# Nanobody mutations against a Malvoideae kinase-domain protein

The target is a protein kinase domain-containing protein from Malvoideae.

Target sequence: MGSKLSTNGDVYSYGIILLEMLTRKRPMNERFKEGLSLRNFVKTAFPDRVVEIIDPILLQESVRRGSAADIHLQCLNSIFEIGLICSTERPSERMNMSNVITKLCSIRDKLLRPTRLRRGI

Starting nanobody, numbered sequentially along the chain: QVKLQESGGGLVQPGESLTLSCAVSVRVSSVYVIGWYRQAPGKQREMVASITRDGITDYLDSVKGRFTVSRDNTKNTVKLQMNSLKPEDTAIYYCNALLRYRGRVRVYWGQGTQVTVSS

This is the structural model for those sequences.
Amino acid sequence: MGSKLSTNGDVYSYGIILLEMLTRKRPMNERFKEGLSLRNFVKTAFPDRVVEIIDPILLQESVRRGSAADIHLQCLNSIFEIGLICSTERPSERMNMSNVITKLCSIRDKLLRPTRLRRGI
Amino acid sequence: QVKLQESGGGLVQPGESLTLSCAVSVRVSSVYVIGWYRQAPGKQREMVASITRDGITDYLDSVKGRFTVSRDNTKNTVKLQMNSLKPEDTAIYYCNALLRYRGRVRVYWGQGTQVTVSS
Repeated sequence: MGSKLSTNGDVYSYGIILLEMLTRKRPMNERFKEGLSLRNFVKTAFPDRVVEIIDPILLQESVRRGSAADIHLQCLNSIFEIGLICSTERPSERMNMSNVITKLCSIRDKLLRPTRLRRGI
Repeated sequence: QVKLQESGGGLVQPGESLTLSCAVSVRVSSVYVIGWYRQAPGKQREMVASITRDGITDYLDSVKGRFTVSRDNTKNTVKLQMNSLKPEDTAIYYCNALLRYRGRVRVYWGQGTQVTVSS
């Protein structure tokens, strides 16, 4: 047996991990049975109601950022979107891993950018 | 529009207590997170306490055990009970709220209330 999965299998796993991290709900969570999956749970709420399902600690972090809260919330919404595209049922419709890494690095950079107050003005 | 109004600040002696209130002009069920922040002279604003819609609380380590955040849904207010106050708690205290208004999720801030603990 080959030990290496296809690139589409790797992307799917990343997608599910992102959704788990954002919601703090495991794919094997007891509420995900009888045809309800973590992905469908997220898909139903995205994009307008992600605040209803997101890990509340992430929302507390958004508020902690003060004037940068809107940027933080936008970044969280973008990660939700990446997670959904990566876990799309049809493998050919998934984002490739190179694009996933590029987008996540860009989002990380936005999240790590410090907010500056103007000096001497 | 959305408005937050703090009250309950004042001058107290070390070891005394104060209760701050944050009145919110929208239904509390529309508020995902309410936080209390403080800014002392010459310092950056820092989070003191927060409470989520589901009742999950978080506290700055230096106030843990002394401060308690709570929500009163009937009065649409959030309170910060501050016990065993110390001179280093002197600051302007602000509340803020993360909520949906007209389809957009944003953070709204109050104007602040002064708390002074004499040294």

All structures and outcomes described here are computed predictions, not laboratory measurements.

## 1. Y32S/L98A

The nanobody's Tyr32, in CDR1, rests against target Val51 and Glu52 and hydrogen-bonds to the latter, while Leu98, in CDR3, lies against target Leu59 and Val63. Shortening both is predicted to impair binding severely. The variant has no reliable modelled placement. Lost nonpolar surface is a likely cause, but this round cannot divide the blame.

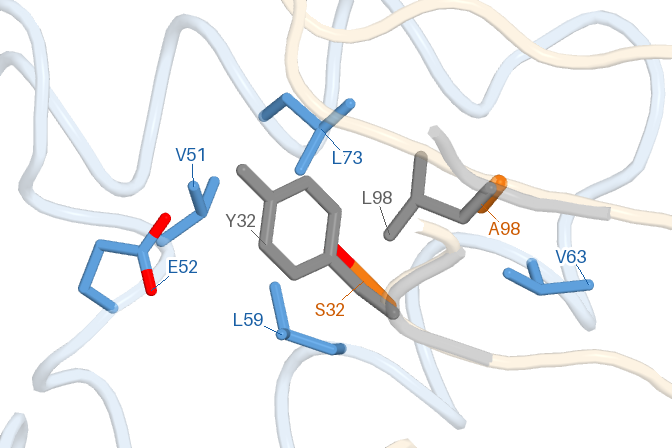
Y32S/L98A overlaid on the starting pose near Val51, Glu52, Leu59 and Val63, with old side chains gray, new ones orange and target residues blue. Dashes in these pictures mark polar contacts in a single prediction; the text follows the consensus of the predictions, so the two can differ.

## 2. T52Y/D58Q

In CDR2, Thr52 sits against target Pro56 and Gln60, and Asp58 forms a salt bridge with target Arg64. The double mutant is predicted to bind far worse, and its position on the target is uncertain. Tyrosine may be too bulky, and neutral glutamine cannot form a salt bridge; either could be responsible.

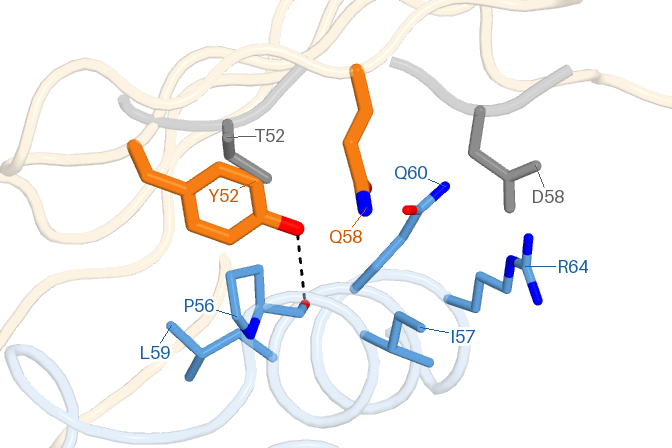
T52Y/D58Q beside target Pro56, Gln60 and Arg64.

## 3. D54T

Asp54, also in CDR2, has no consistent contact with the target. Threonine here is predicted to impair binding, and no dependable pose emerges. The contacts do not explain this result.

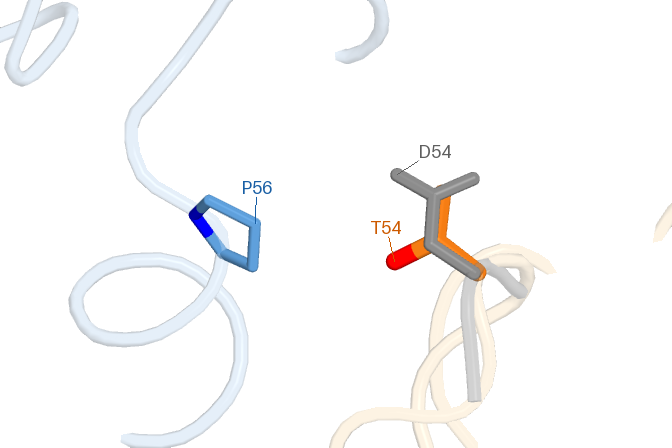
D54T near target Pro56.

## 4. L98A

This round removes only the bulk of Leu98, which meets target Leu59 and Val63. Predicted binding is far worse, with no convincing docked arrangement. Alanine is probably too short to cover this hydrophobic patch, and the mutation is enough by itself to account for a loss like that in round 1.

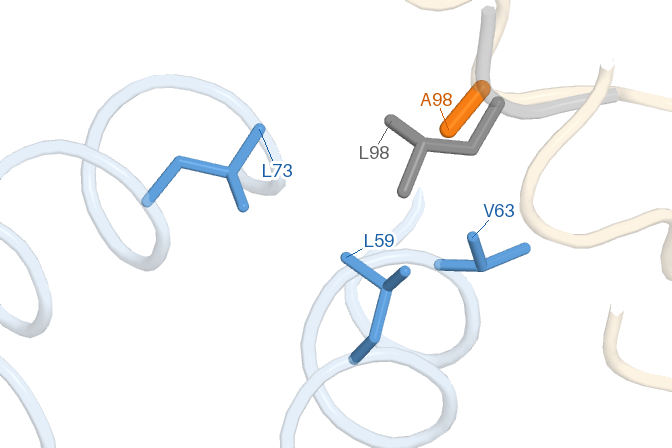
L98A beside target Leu59, Val63 and Leu73.

## 5. S50I

Ser50, in CDR2, hydrogen-bonds to target Gln60. With isoleucine in its place, the nanobody is predicted to bind much worse and cannot be placed with confidence. The larger, nonpolar side chain cannot make that bond and may also crowd the site.

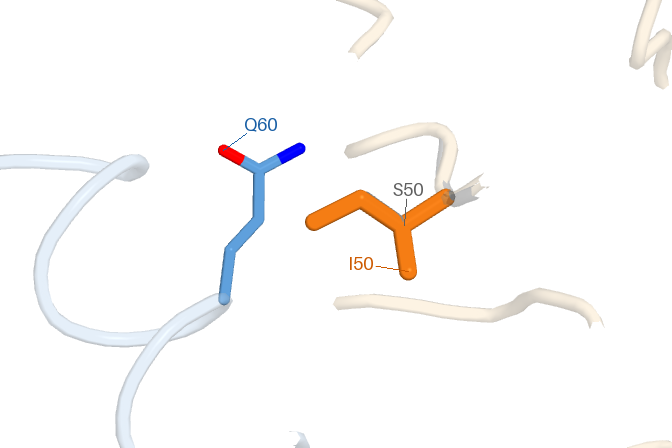
S50I superimposed on the starting pose beside target Gln60.

## 6. R53K/R100Y

Arg53, in CDR2, forms a salt bridge with target Glu52, and Arg100, in CDR3, hydrogen-bonds to the backbone of target Asp48. Replacing both is predicted to impair binding greatly, leaving the pose unresolved. Lysine conserves the charge, so suspicion falls more on Tyr100, although the two are not separated here.

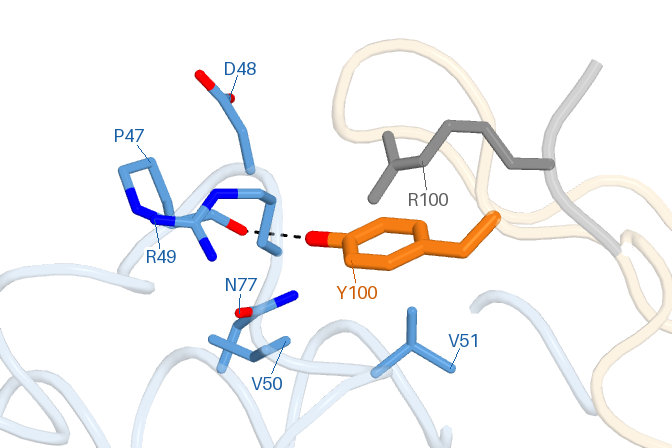
R100Y near target Asp48, Arg49 and Val51.

## 7. R53K/D54T/D58E

The starting design is again the parent: Arg53 pairs with target Glu52, Asp58 pairs with target Arg64, and Asp54 has no regular partner. This combination is predicted to improve binding and becomes the best design so far.

Lys53 and Glu58 preserve the salt bridges, and Thr54 grazes target Pro56. The longer glutamate may reach Arg64 more comfortably, but no single mutation can be credited. Since D54T alone was unfavorable, its effect may depend on its neighbors.

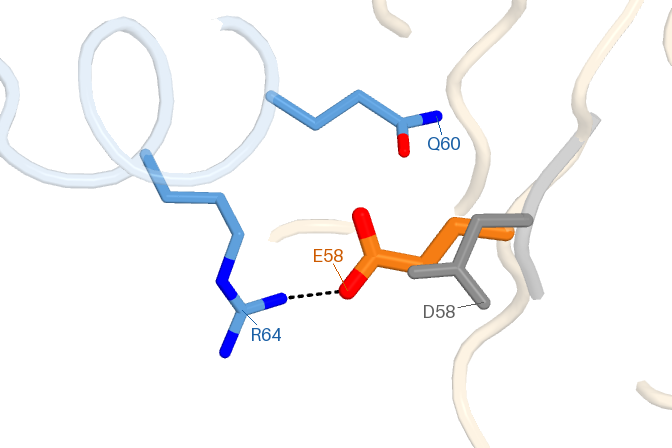
D58E beside target Gln60 and Arg64.

## 8. S50D

In the updated design, Ser50 still hydrogen-bonds to target Gln60. The aspartate variant is predicted to bind worse.

Asp50 nevertheless keeps that bond and adds a salt bridge to target Arg64, against which the nanobody's Glu58 now also rests. These contacts do not explain the loss. Possibly the extra carboxylate is costly to strip of water, or repels Glu58.

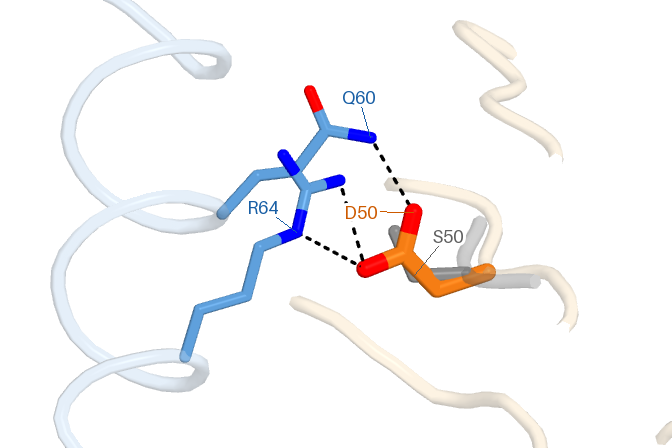
S50D beside target Gln60 and Arg64.

## 9. E58D/N96K/L98I

Glu58 pairs with target Arg64; in CDR3, Asn96 only brushes target Val63, while Leu98 covers Leu59 and Val63. Together these mutations are predicted to impair binding heavily, and the model finds no trustworthy pose. Isoleucine branches closer to the backbone than leucine, lysine brings charge near a hydrophobic patch, and aspartate shortens the reach toward Arg64. Any of these could contribute.

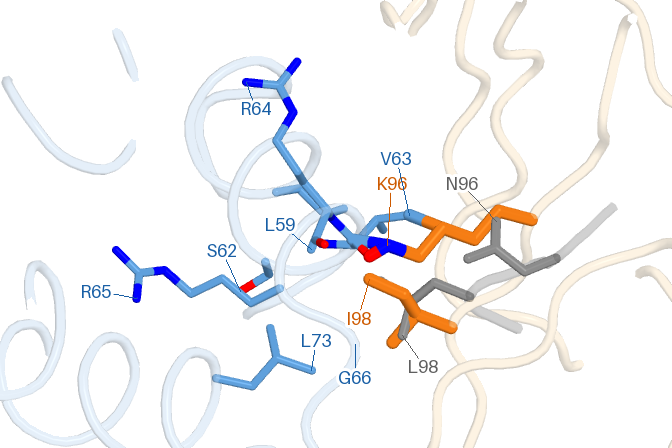
L98I and N96K near target Leu59, Val63 and Arg64.

## 10. R100E

This mutation reverses the charge of Arg100, the hydrogen-bond donor to the backbone of target Asp48. The result is predicted to bind far worse, with no well-defined complex. Glutamate cannot donate that bond and may be repelled by target Asp48 and Glu52. With round 6, this suggests a need for arginine's long, positively charged side chain.

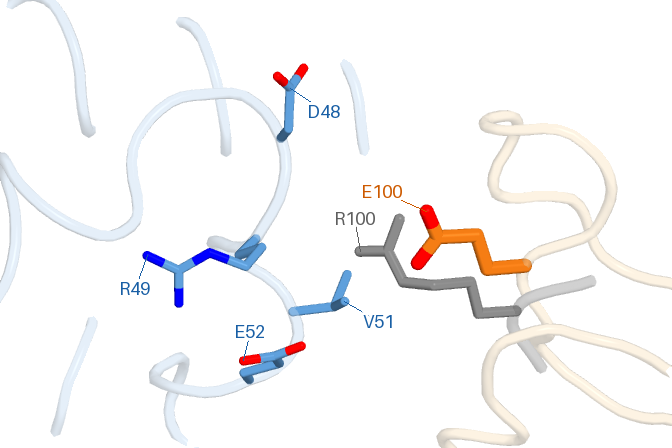
R100E near target Asp48, Arg49, Val51 and Glu52.

## 11. Y32F/V33A/V107L

Tyr32 contacts target Val51 and hydrogen-bonds to Glu52, and its CDR1 neighbor Val33 nestles against target Leu59, Gln60 and Val63. Val107, in CDR3, only skims target Val63 and Ala69. The triple mutant is predicted to bind worse than the best design so far.

Phe32 lies against target Val51, Glu52 and Leu59 but lacks the hydrogen bond, and Ala33 hardly reaches Leu59 and Val63. Leu107 settles against target Val63, Gly66 and Ala69. Elsewhere in the nanobody, Tyr37 gains a hydrogen bond to the target's Arg64 backbone and Trp109 meets Gly66, but Leu98 loses its hold on Val63. The losses around CDR1 plausibly outweigh the gains.

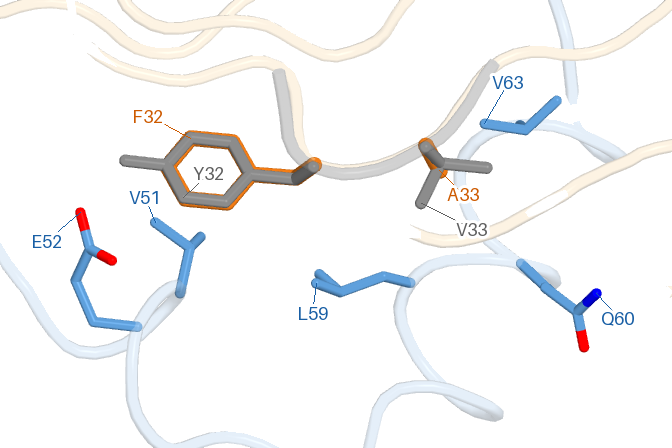
Y32F and V33A beside target Val51, Glu52, Leu59, Gln60 and Val63.

## 12. V107L

Val107, with its slight contact to target Val63 and Ala69, is now changed alone. Leucine is predicted to improve binding, and this variant becomes the best design so far.

Leu107 fits against target Val63, Gly66 and Ala69, while framework Tyr37 gains contact with Val63 and Glu58 with Arg64. The extra carbon probably fills space that valine leaves open beside these small target residues. The result points to Y32F, V33A or both as the liability in round 11.

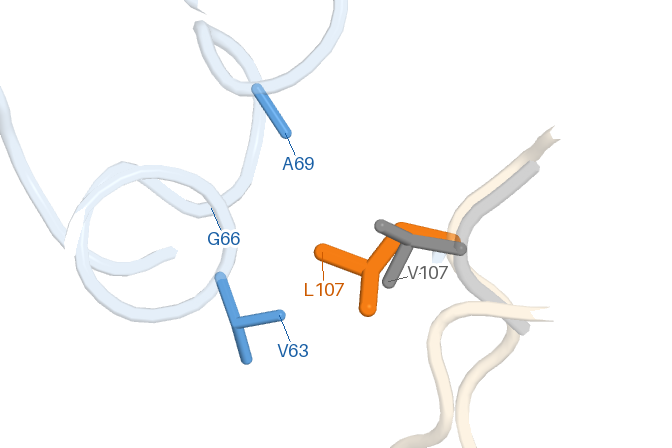
V107L beside target Val63, Gly66 and Ala69.

## 13. Y32D/I51V

Tyr32 lies over target Val51 and Glu52, hydrogen-bonding to the glutamate, whereas Ile51, in CDR2, makes only glancing contact with target Gln60. A large impairment of binding is predicted, and the docking is unreliable. Aspartate removes the ring and puts like charge beside Glu52, making it the likelier cause, though I51V is not tested alone.

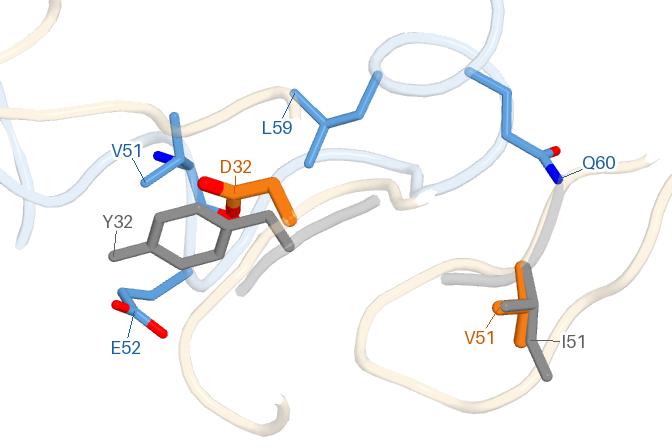
Y32D/I51V overlaid on the earlier design's pose near target Val51, Glu52, Leu59 and Gln60.

## 14. I34M/T54V

Ile34, in CDR1, has no persistent target contact, and Thr54 just reaches target Pro56. The pair is predicted to bind better and is carried forward.

Val54 now sits against Pro56, while Met34 still has no regular partner on the target. Exchanging threonine's hydroxyl for a methyl should suit the nonpolar proline ring, but an indirect contribution from Met34 cannot be excluded.

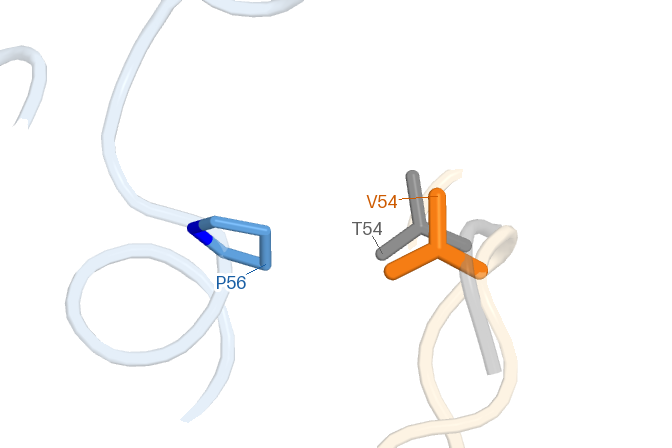
T54V beside target Pro56.

## 15. V33M

Val33 occupies the space bounded by target Leu59, Gln60 and Val63. Methionine is predicted to impair binding sharply, and no credible pose is obtained. Its longer chain probably does not fit. Together with the thinner contacts of Ala33 in round 11, this suggests a site closely matched to valine.

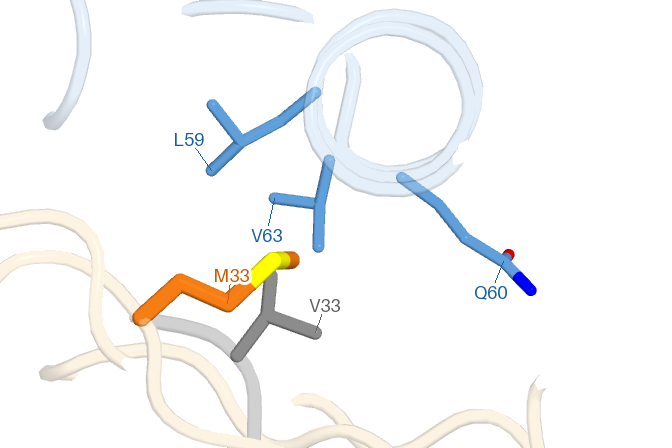
V33M beside target Leu59, Gln60 and Val63.

## 16. K53T

In the best design so far, Lys53 makes only light contact with target Glu52. The threonine variant is predicted to bind worse and is not kept.

Thr53 has no lasting target contact. The nanobody's Tyr37 shifts from target Val63 to Arg64, and Trp109 meets target Gly66. A positive charge near Glu52 may help even without a stable salt bridge.

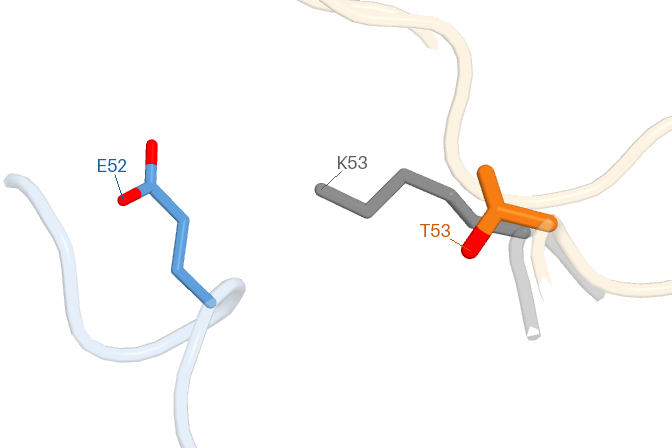
K53T near target Glu52.

## What the predictions favor

The best design overall comes from round 14 and carries I34M/R53K/D54V/D58E/V107L. It has a confidently modelled interface and is predicted to bind far better than the starting nanobody.

Final sequence: QVKLQESGGGLVQPGESLTLSCAVSVRVSSVYVMGWYRQAPGKQREMVASITKVGITEYLDSVKGRFTVSRDNTKNTVKLQMNSLKPEDTAIYYCNALLRYRGRVRLYWGQGTQVTVSS

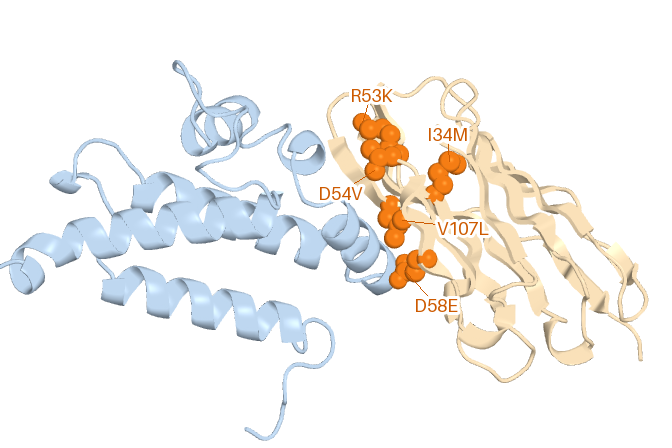
The final complex, with the target pale blue, the nanobody pale orange and side chains that differ from the start as orange spheres.

The predictions favor closely fitted nonpolar side chains on the target's helical surface. Target Leu59 and Val63 are covered by the nanobody's Val33 and Leu98, with Leu107 extending the cover to Gly66 and Ala69. Framework Tyr37 also rests on Val63 and hydrogen-bonds to its backbone. Target Pro56 is met by Thr52 and Val54, and target Val51 by Tyr32 and Val105.

Around this core, the predictions favor complementary polar groups: Arg100 for the target's Asp48 backbone, the Tyr32 hydroxyl and a positive residue at position 53 for Glu52, and an acid at position 58 for Arg64. Target Gln60 takes hydrogen bonds from the small, neutral Ser50 and the backbone of Ile56.

The changes to avoid are shortening Leu98, lengthening Val33, adding bulk or negative charge at position 50, reversing the charge of Arg100 and removing that of Lys53. Replacing Tyr32 or enlarging Thr52 also looks unfavorable, though these are tested only alongside other mutations.